# Fitting a minibinder to a BLUF domain protein

The surface covered by this binder belongs to a BLUF domain-containing protein from Campylobacterales. It consists mainly of a β-strand and the face of a neighbouring helix, bordered by loops and the end of the target chain.

The target sequence is: MKQMIYASTATQTVNFDVIQKILTQCVANNNEFGISGMMIFDGKQFLQCIEGNEAEVNQLQKNIFSDPRHQDIHVIGEKEITVRVFSQWCMGYLNNERAIRQVFLDVSGSEEYALSTLSYEKAKLILLKLSYMI

The 68-residue starting minibinder is: QVFALRLRLDPDGSIQFGIRPYPYNPENEEAAEALLAELEKSGDSENTRFAIQALRWFLEQYRAYRSQ

A model of the two together, with the target as the first chain:
């Protein structure tokens, strides 16, 4: 199985119409391909982890990277895995900016907030801690 | 199969949700309708409107499944 984490910058206002399309795709991808993951939006940037079978993750990654609703995509990392971290969710989502910034500080120890500078393990831990708040 | 939606409104008005595969259950539809009605009465914030839209989307998916 493959797991990947990326950060990106929204190109437009993230309203429910945007999120609805993501939700519909996540349900379809889980039902057909068994994709799971976690996503956060801090008001400007996304941080997302996706995991599942390598071929399906690779295809979803291509679709995500061609999506015009975000730009400045930074791949934090990709890993081969044997155990999923977010198997409880087709996709989790959280937009609590205060919680995101607090968990970032707790995990990274940095007062300078910057998602694209995270190591893979710190990004994964931030997403995992935030997923428990859902 | 449809899915389960877990939806939480934090005290600061922010929202989080999770979606996972789950067997169709009419009690989940009823619970979502009750929560939607409560949120529509409780106020008008950006995050409350987001939660309302998520529940409406959830109910649309559930009703479409039920009518198959």
């Amino acid at each position: 199985m493959k797991q990947m984490i990326y950060a990106s910058t929204a190109t437009q206002t993230v309203n429910f119409d945007v999120i609805q399309k993501i939700l519909t795709q996540c349900v379809a991808n889980n039902n057909e391909f068994g994709i799971s993951g976690m996503m956060i939006f801090d008001g400007k940037q996304f941080l997302q982890c996706i995991e599942g079978n390598e071929a399906e993750v690779n295809q979803l990654q291509k679709n995500i990277f061609s999506d015009p609703r975000h730009q400045d995509i930074h791949v934090i990392g990709e890993k081969e895995i044997t155990v999923r971290v977010f198997s409880q969710w087709c996709m989790g989502y959280l937009n609590n900016e205060r919680a995101i910034r607090q968990v970032f500080l707790d995990v990274s120890g940095s007062e300078e907030y910057a998602l694209s500078t995270l190591s893979y393990e710190k990004a994964k831990l931030i997403l995992l801690k935030l997923s428990y708040m859902i | 199969q449809v899915f389960a939606l877990r939806l939480r409104l934090d005290p600061d008005g922010s929202i989080q949700f999770g979606i996972r595969p789950y067997p169709y259950n009419p009690e989940n539809e009823e619970a979502a309708e009750a929560l939607l009605a409560e949120l529509e009465k409780s106020g008008d914030s950006e995050n409350t409107r987001f939660a309302i839209q998520a529940l409406r989307w959830f109910l649309e998916q559930y009703r479409a499944y039920r009518s198959q």

All structures and binding effects described here are computed predictions that only experiments could confirm. In each round, a script makes one substitution in the incumbent, the best design so far, and the change is carried forward only if the variant ranks better.

## The binder's second strand and the loop before it

Round 1 changes glutamine 16 to methionine in the binder's second strand, and the substitution is predicted to be tolerated. The starting design has no reliable placement on the target, whereas the variant's Met16 lies against target Leu94, Asn96, Met133 and Ile134. A flexible, nonpolar side chain is a plausible partner for this largely hydrophobic patch, but the ranking stays level and the starting design remains the incumbent.

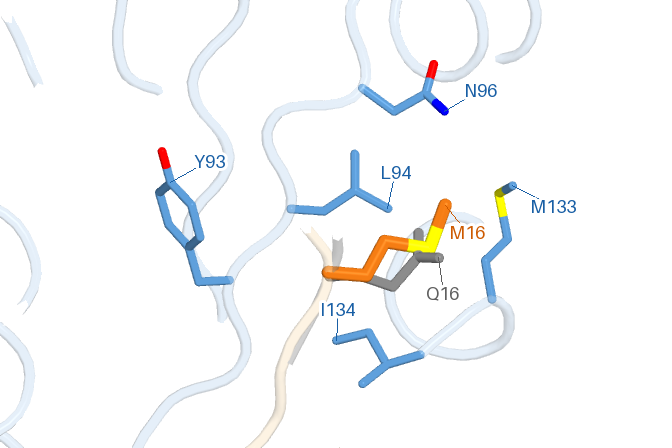
Binder glutamine 16 to methionine, with the old side chain in gray, the new one in orange, and target Tyr93, Leu94, Asn96, Met133 and Ile134 in blue. Here and below, any dashes link polar atoms that lie close in one sampled model; the text counts only contacts that most of the models share.

In round 2, aspartate 12 to glycine leaves the ranking about the same. This removes a negative charge from a binder loop and frees its backbone. Neither version can be placed reliably on the target, so there are no contacts to interpret.

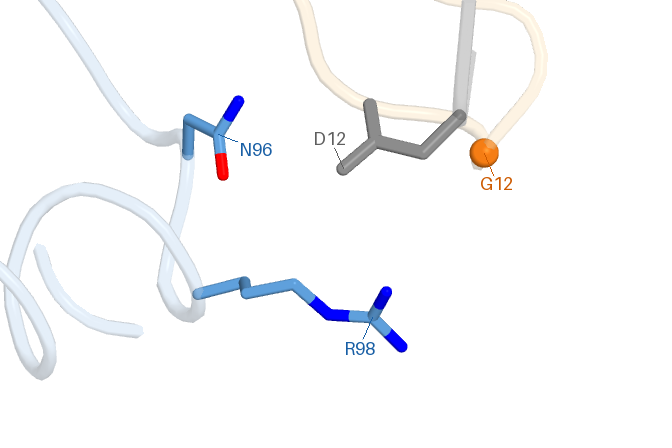
Binder aspartate 12 to glycine, shown with target Asn96 and Arg98.

Round 3 converts proline 21 to threonine in the second strand, and the design ranks worse. Proline restricts the backbone in a way that threonine cannot, so its loss may loosen the local structure. With the binding arrangement uncertain in both models, that remains a guess.

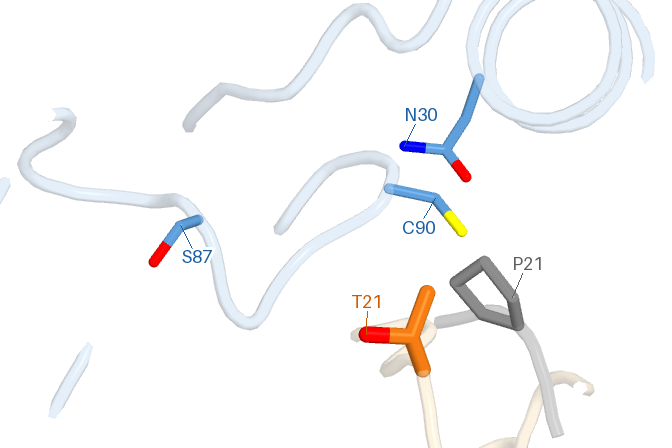
Binder proline 21 to threonine, shown with target Asn30, Ser87 and Cys90.

Next door, arginine 20 to leucine is predicted to be tolerated in round 4. The new leucine rests against target Trp89, a reasonable pairing of nonpolar groups. It brings no clear advantage over the poorly positioned starting design, so arginine stays.

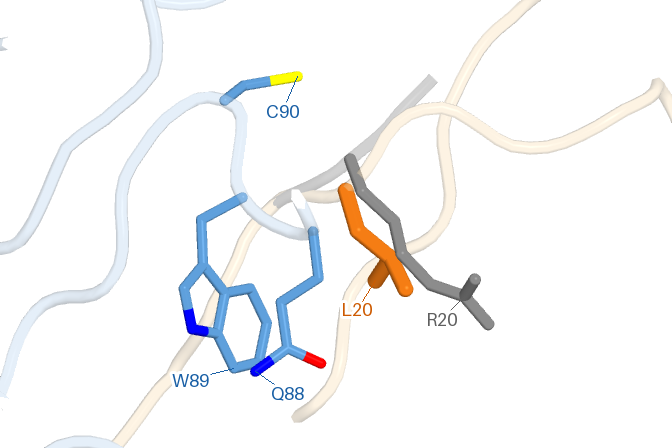
Binder arginine 20 to leucine, beside target Gln88, Trp89 and Cys90.

## The binder's second helix

Round 5 changes glutamine 53 to glycine in the second helix, and the variant ranks better, becoming the incumbent. The binder now has a discernible position, with its Gly53 just grazing target Phe16. Glycine usually destabilizes helices, and so faint a contact explains little. One possibility is that removing the glutamine side chain lets the helix approach the target's aromatic ring.

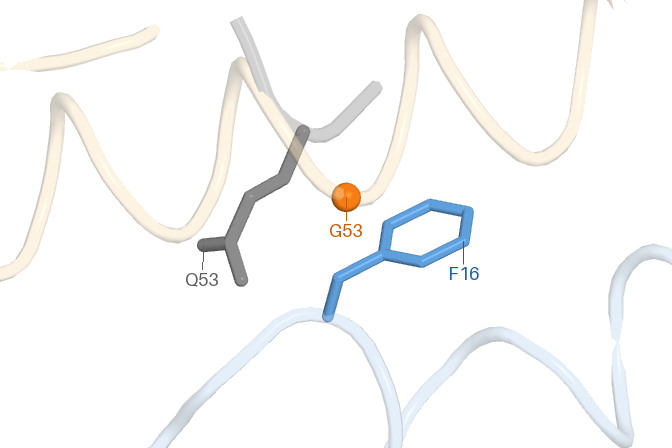
Binder glutamine 53 to glycine, beside target Phe16.

With alanine 54 to valine in round 6, the modelled interaction gets much stronger. Both side chains meet target Phe16, but valine's two extra methyl groups probably fill the space beside the ring more completely. Elsewhere, binder Gln16 gains contact with target Ile134. The new incumbent carries both Gly53 and Val54.

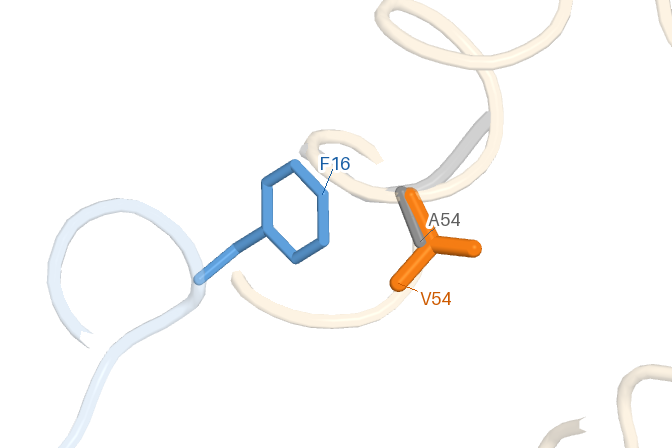
Binder alanine 54 to valine, beside target Phe16.

Round 7, asparagine 47 to tyrosine in the same helix, makes no appreciable difference to the ranking. The asparagine only brushes target Asn95, and the tyrosine finds no consistent partner, suggesting that this position is peripheral. A hydrogen bond appears between binder Asp10 and target Asn96, but the incumbent is unchanged.

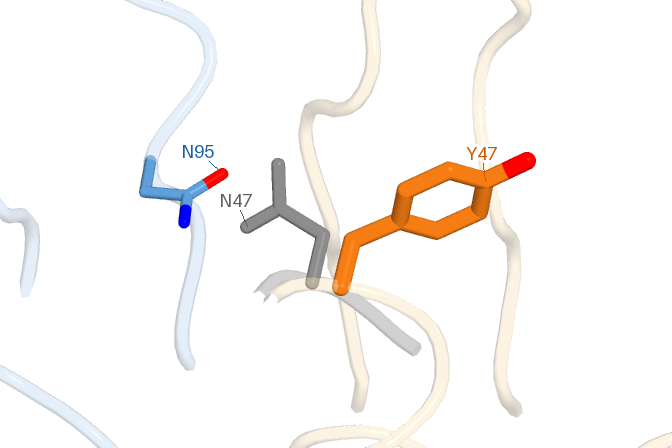
Binder asparagine 47 to tyrosine, near target Asn95.

## The paired strands and their surroundings

In round 8, glutamine 16 to alanine is predicted to be advantageous. The binder's glutamine touches target Leu94 and Ile134 and hydrogen-bonds to the latter's backbone. Alanine gives up that bond but keeps both nonpolar contacts, while binder Pro21 gains contact with target Glu32.

A methyl group may be enough here, avoiding the cost of immobilizing a long side chain. That would also fit methionine's lack of benefit, although it was tried in a different background. Ala16 joins Gly53 and Val54 in the incumbent.

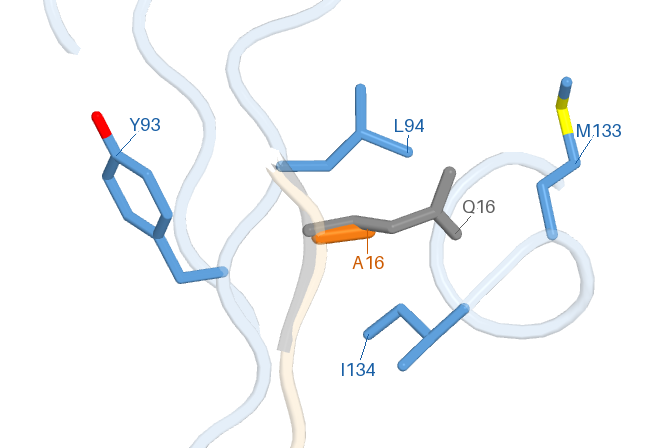
Binder glutamine 16 to alanine, with target Tyr93, Leu94, Met133 and Ile134.

Further along the second strand, round 9 changes isoleucine 19 to leucine, and the modelled interaction gets weaker. Either residue touches target Leu23 and forms backbone hydrogen bonds with target Cys90 and Met91, so the local contacts do not explain the drop. Isoleucine branches close to the backbone, a shape that favors strands, and it may hold this segment better. The variant also loses the contact between binder Pro21 and target Glu32.

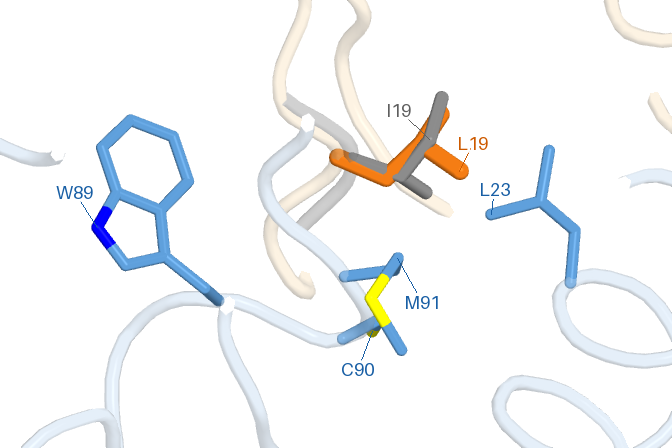
Binder isoleucine 19 to leucine, with target Leu23, Trp89, Cys90 and Met91.

Lysine 41 to arginine, in the binder's first helix, is predicted to be tolerated in round 10. Neither side chain engages the target consistently, and both are positively charged, which probably accounts for the level result. Binder Pro21 picks up a contact with target Cys90, but the substitution is not kept.

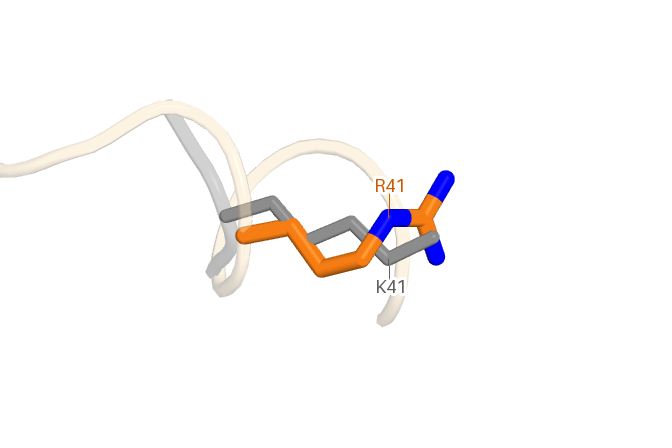
Binder lysine 41 to arginine, with no target residue close enough to be drawn.

## The nonpolar face of the target helix

Round 11 turns phenylalanine 17 to leucine in the second strand, and the design ranks worse. The binder's phenylalanine spans two parts of the target, reaching Ile19 and Leu23 on its helix and Tyr93 on its strand. Leucine retains the packing and backbone hydrogen bonding with target Tyr93 but loses both helix residues. Binder Ala16 also separates from target Leu94 and Ile134, and binder Pro21 from target Glu32, suggesting that the ring helps seat the whole strand.

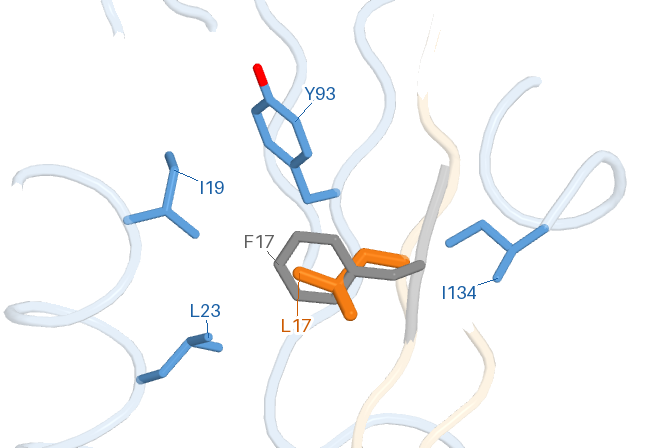
Binder phenylalanine 17 to leucine, with target Ile19, Leu23, Tyr93 and Ile134.

In round 12, phenylalanine 50 to isoleucine in the second helix is predicted to be tolerated. The ring contacts target Asn15, Phe16, Ile19 and Tyr93, while isoleucine reaches only the first two.

Other contacts shift too. Binder Phe17 trades target Leu23 for Met91, and binder Glu46 meets target Thr13 and Asn15. Binder Trp57 leaves target Phe16, and binder Pro21 leaves target Glu32. Gains may offset losses, and the incumbent stands. Since that last contact can vanish without a fall in rank, it is a weak explanation for other outcomes.

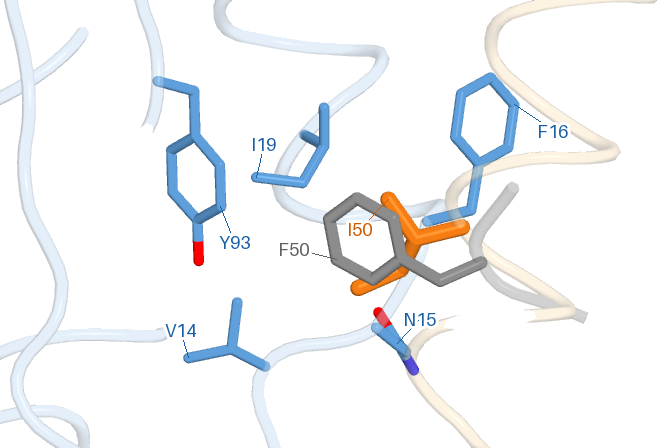
Binder phenylalanine 50 to isoleucine, with target Val14, Asn15, Phe16, Ile19 and Tyr93.

Round 13 takes phenylalanine 17 to alanine, which is predicted to be severely damaging. Backbone hydrogen bonding to target Tyr93 survives, but the side-chain packing against target Ile19, Leu23 and Tyr93 disappears. Binder Ser14 loses its hydrogen bond to target Asn96, and binder Ala16 and Pro21 lose target Leu94 and Glu32, respectively. New packing between binder Trp57 and target Thr24 does not compensate. The decline from phenylalanine through leucine to alanine suggests a space that needs a large nonpolar group.

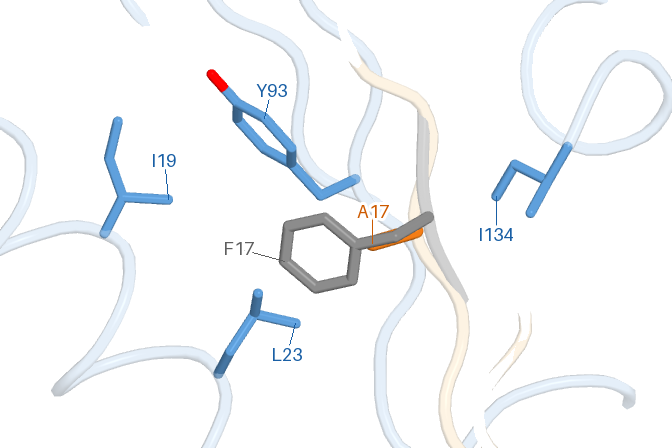
Binder phenylalanine 17 to alanine, with target Ile19, Leu23, Tyr93 and Ile134.

After valine 54 to phenylalanine in round 14, the design ranks far worse. The ring keeps valine's contact with target Phe16 and also reaches target Leu23, while binder Pro21 parts from target Glu32. Touching more residues need not mean fitting better. Alanine seems too small for this space between the helices, and phenylalanine may be bulky enough to distort it.

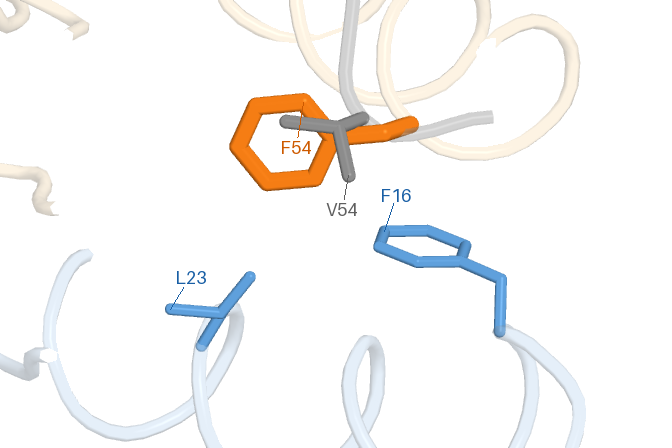
Binder valine 54 to phenylalanine, with target Phe16 and Leu23.

Round 15 changes tryptophan 57 to histidine, a turn further along the binder helix, and the modelled interaction gets much weaker. Tryptophan lies across target Phe16, Gln20, Leu23 and Val27 and hydrogen-bonds to target Thr24. Of these, histidine keeps only Phe16, probably because its smaller, more polar ring cannot cover the same stretch of helix. Binder Glu46 gains target Thr13, while binder Pro21 loses target Glu32.

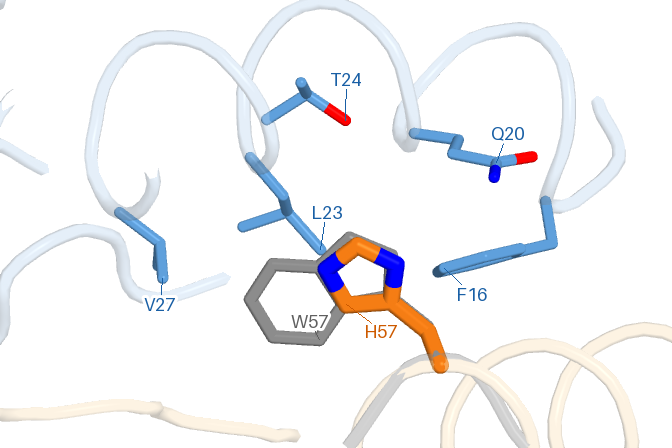
Binder tryptophan 57 to histidine, with target Phe16, Gln20, Leu23, Thr24 and Val27.

## The loop leading into the target strand

Round 16 applies arginine 20 to leucine to the current incumbent, and it ranks worse. Both side chains lie against target Trp89. Binder Ile19 gains packing with target Cys90, and binder Pro21 loses target Glu32. Arginine can hold its positive charge against an aromatic face, an attraction that leucine cannot offer. This may matter only once the binder is well seated, which would explain why the same substitution is neutral in round 4.

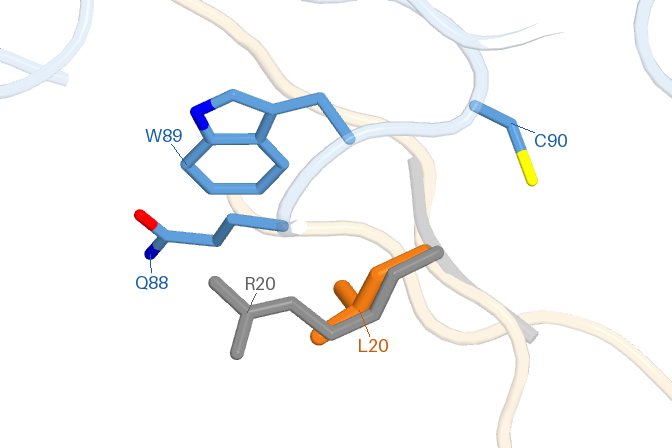
Binder arginine 20 to leucine, with target Gln88, Trp89 and Cys90.

## The interface as a whole

The best design overall combines glutamine 16 to alanine, glutamine 53 to glycine and alanine 54 to valine. It ranks far better than the start, and its interface is predicted with confidence.

Its sequence is: QVFALRLRLDPDGSIAFGIRPYPYNPENEEAAEALLAELEKSGDSENTRFAIGVLRWFLEQYRAYRSQ

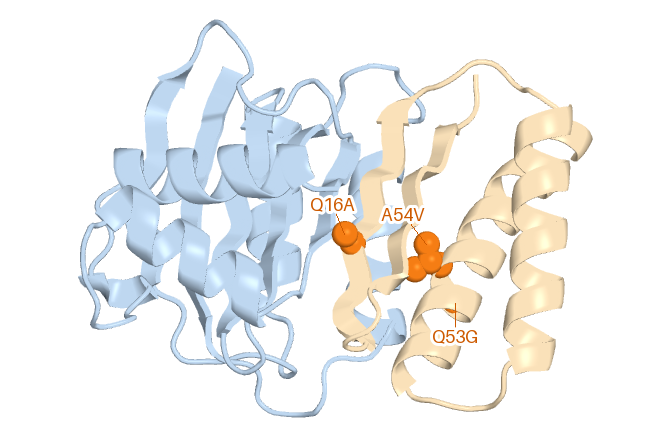
The final complex, with the target in pale blue, the binder in pale orange and the side chains that differ from the start as orange spheres.

The predictions favor a binder that pairs a strand with the target's strand while covering the adjacent helix. Binder Ile15, Phe17 and Ile19 supply backbone hydrogen bonds along the target segment from Cys90 to Asn95. At the margins, binder Arg6 and Arg8 bond to the backbone of target Ile134 and Met133, and binder Asp10 and Ser14 to target Asn96, though no round tests these four side chains.

The clearest predicted preferences on the binder are a large aromatic group at position 17, tryptophan at 57 to lie along the target helix, and a compact nonpolar residue such as valine at 54 against target Phe16. The models also favor small residues at binder positions 16 and 53, isoleucine at 19, arginine at 20 and, less certainly, proline at 21. Binder positions 12, 41, 47 and 50 each tolerate the one alternative tried. Above all, the predictions argue against shrinking the binder's Phe17 or Trp57, or crowding its position 54 with a bulky ring.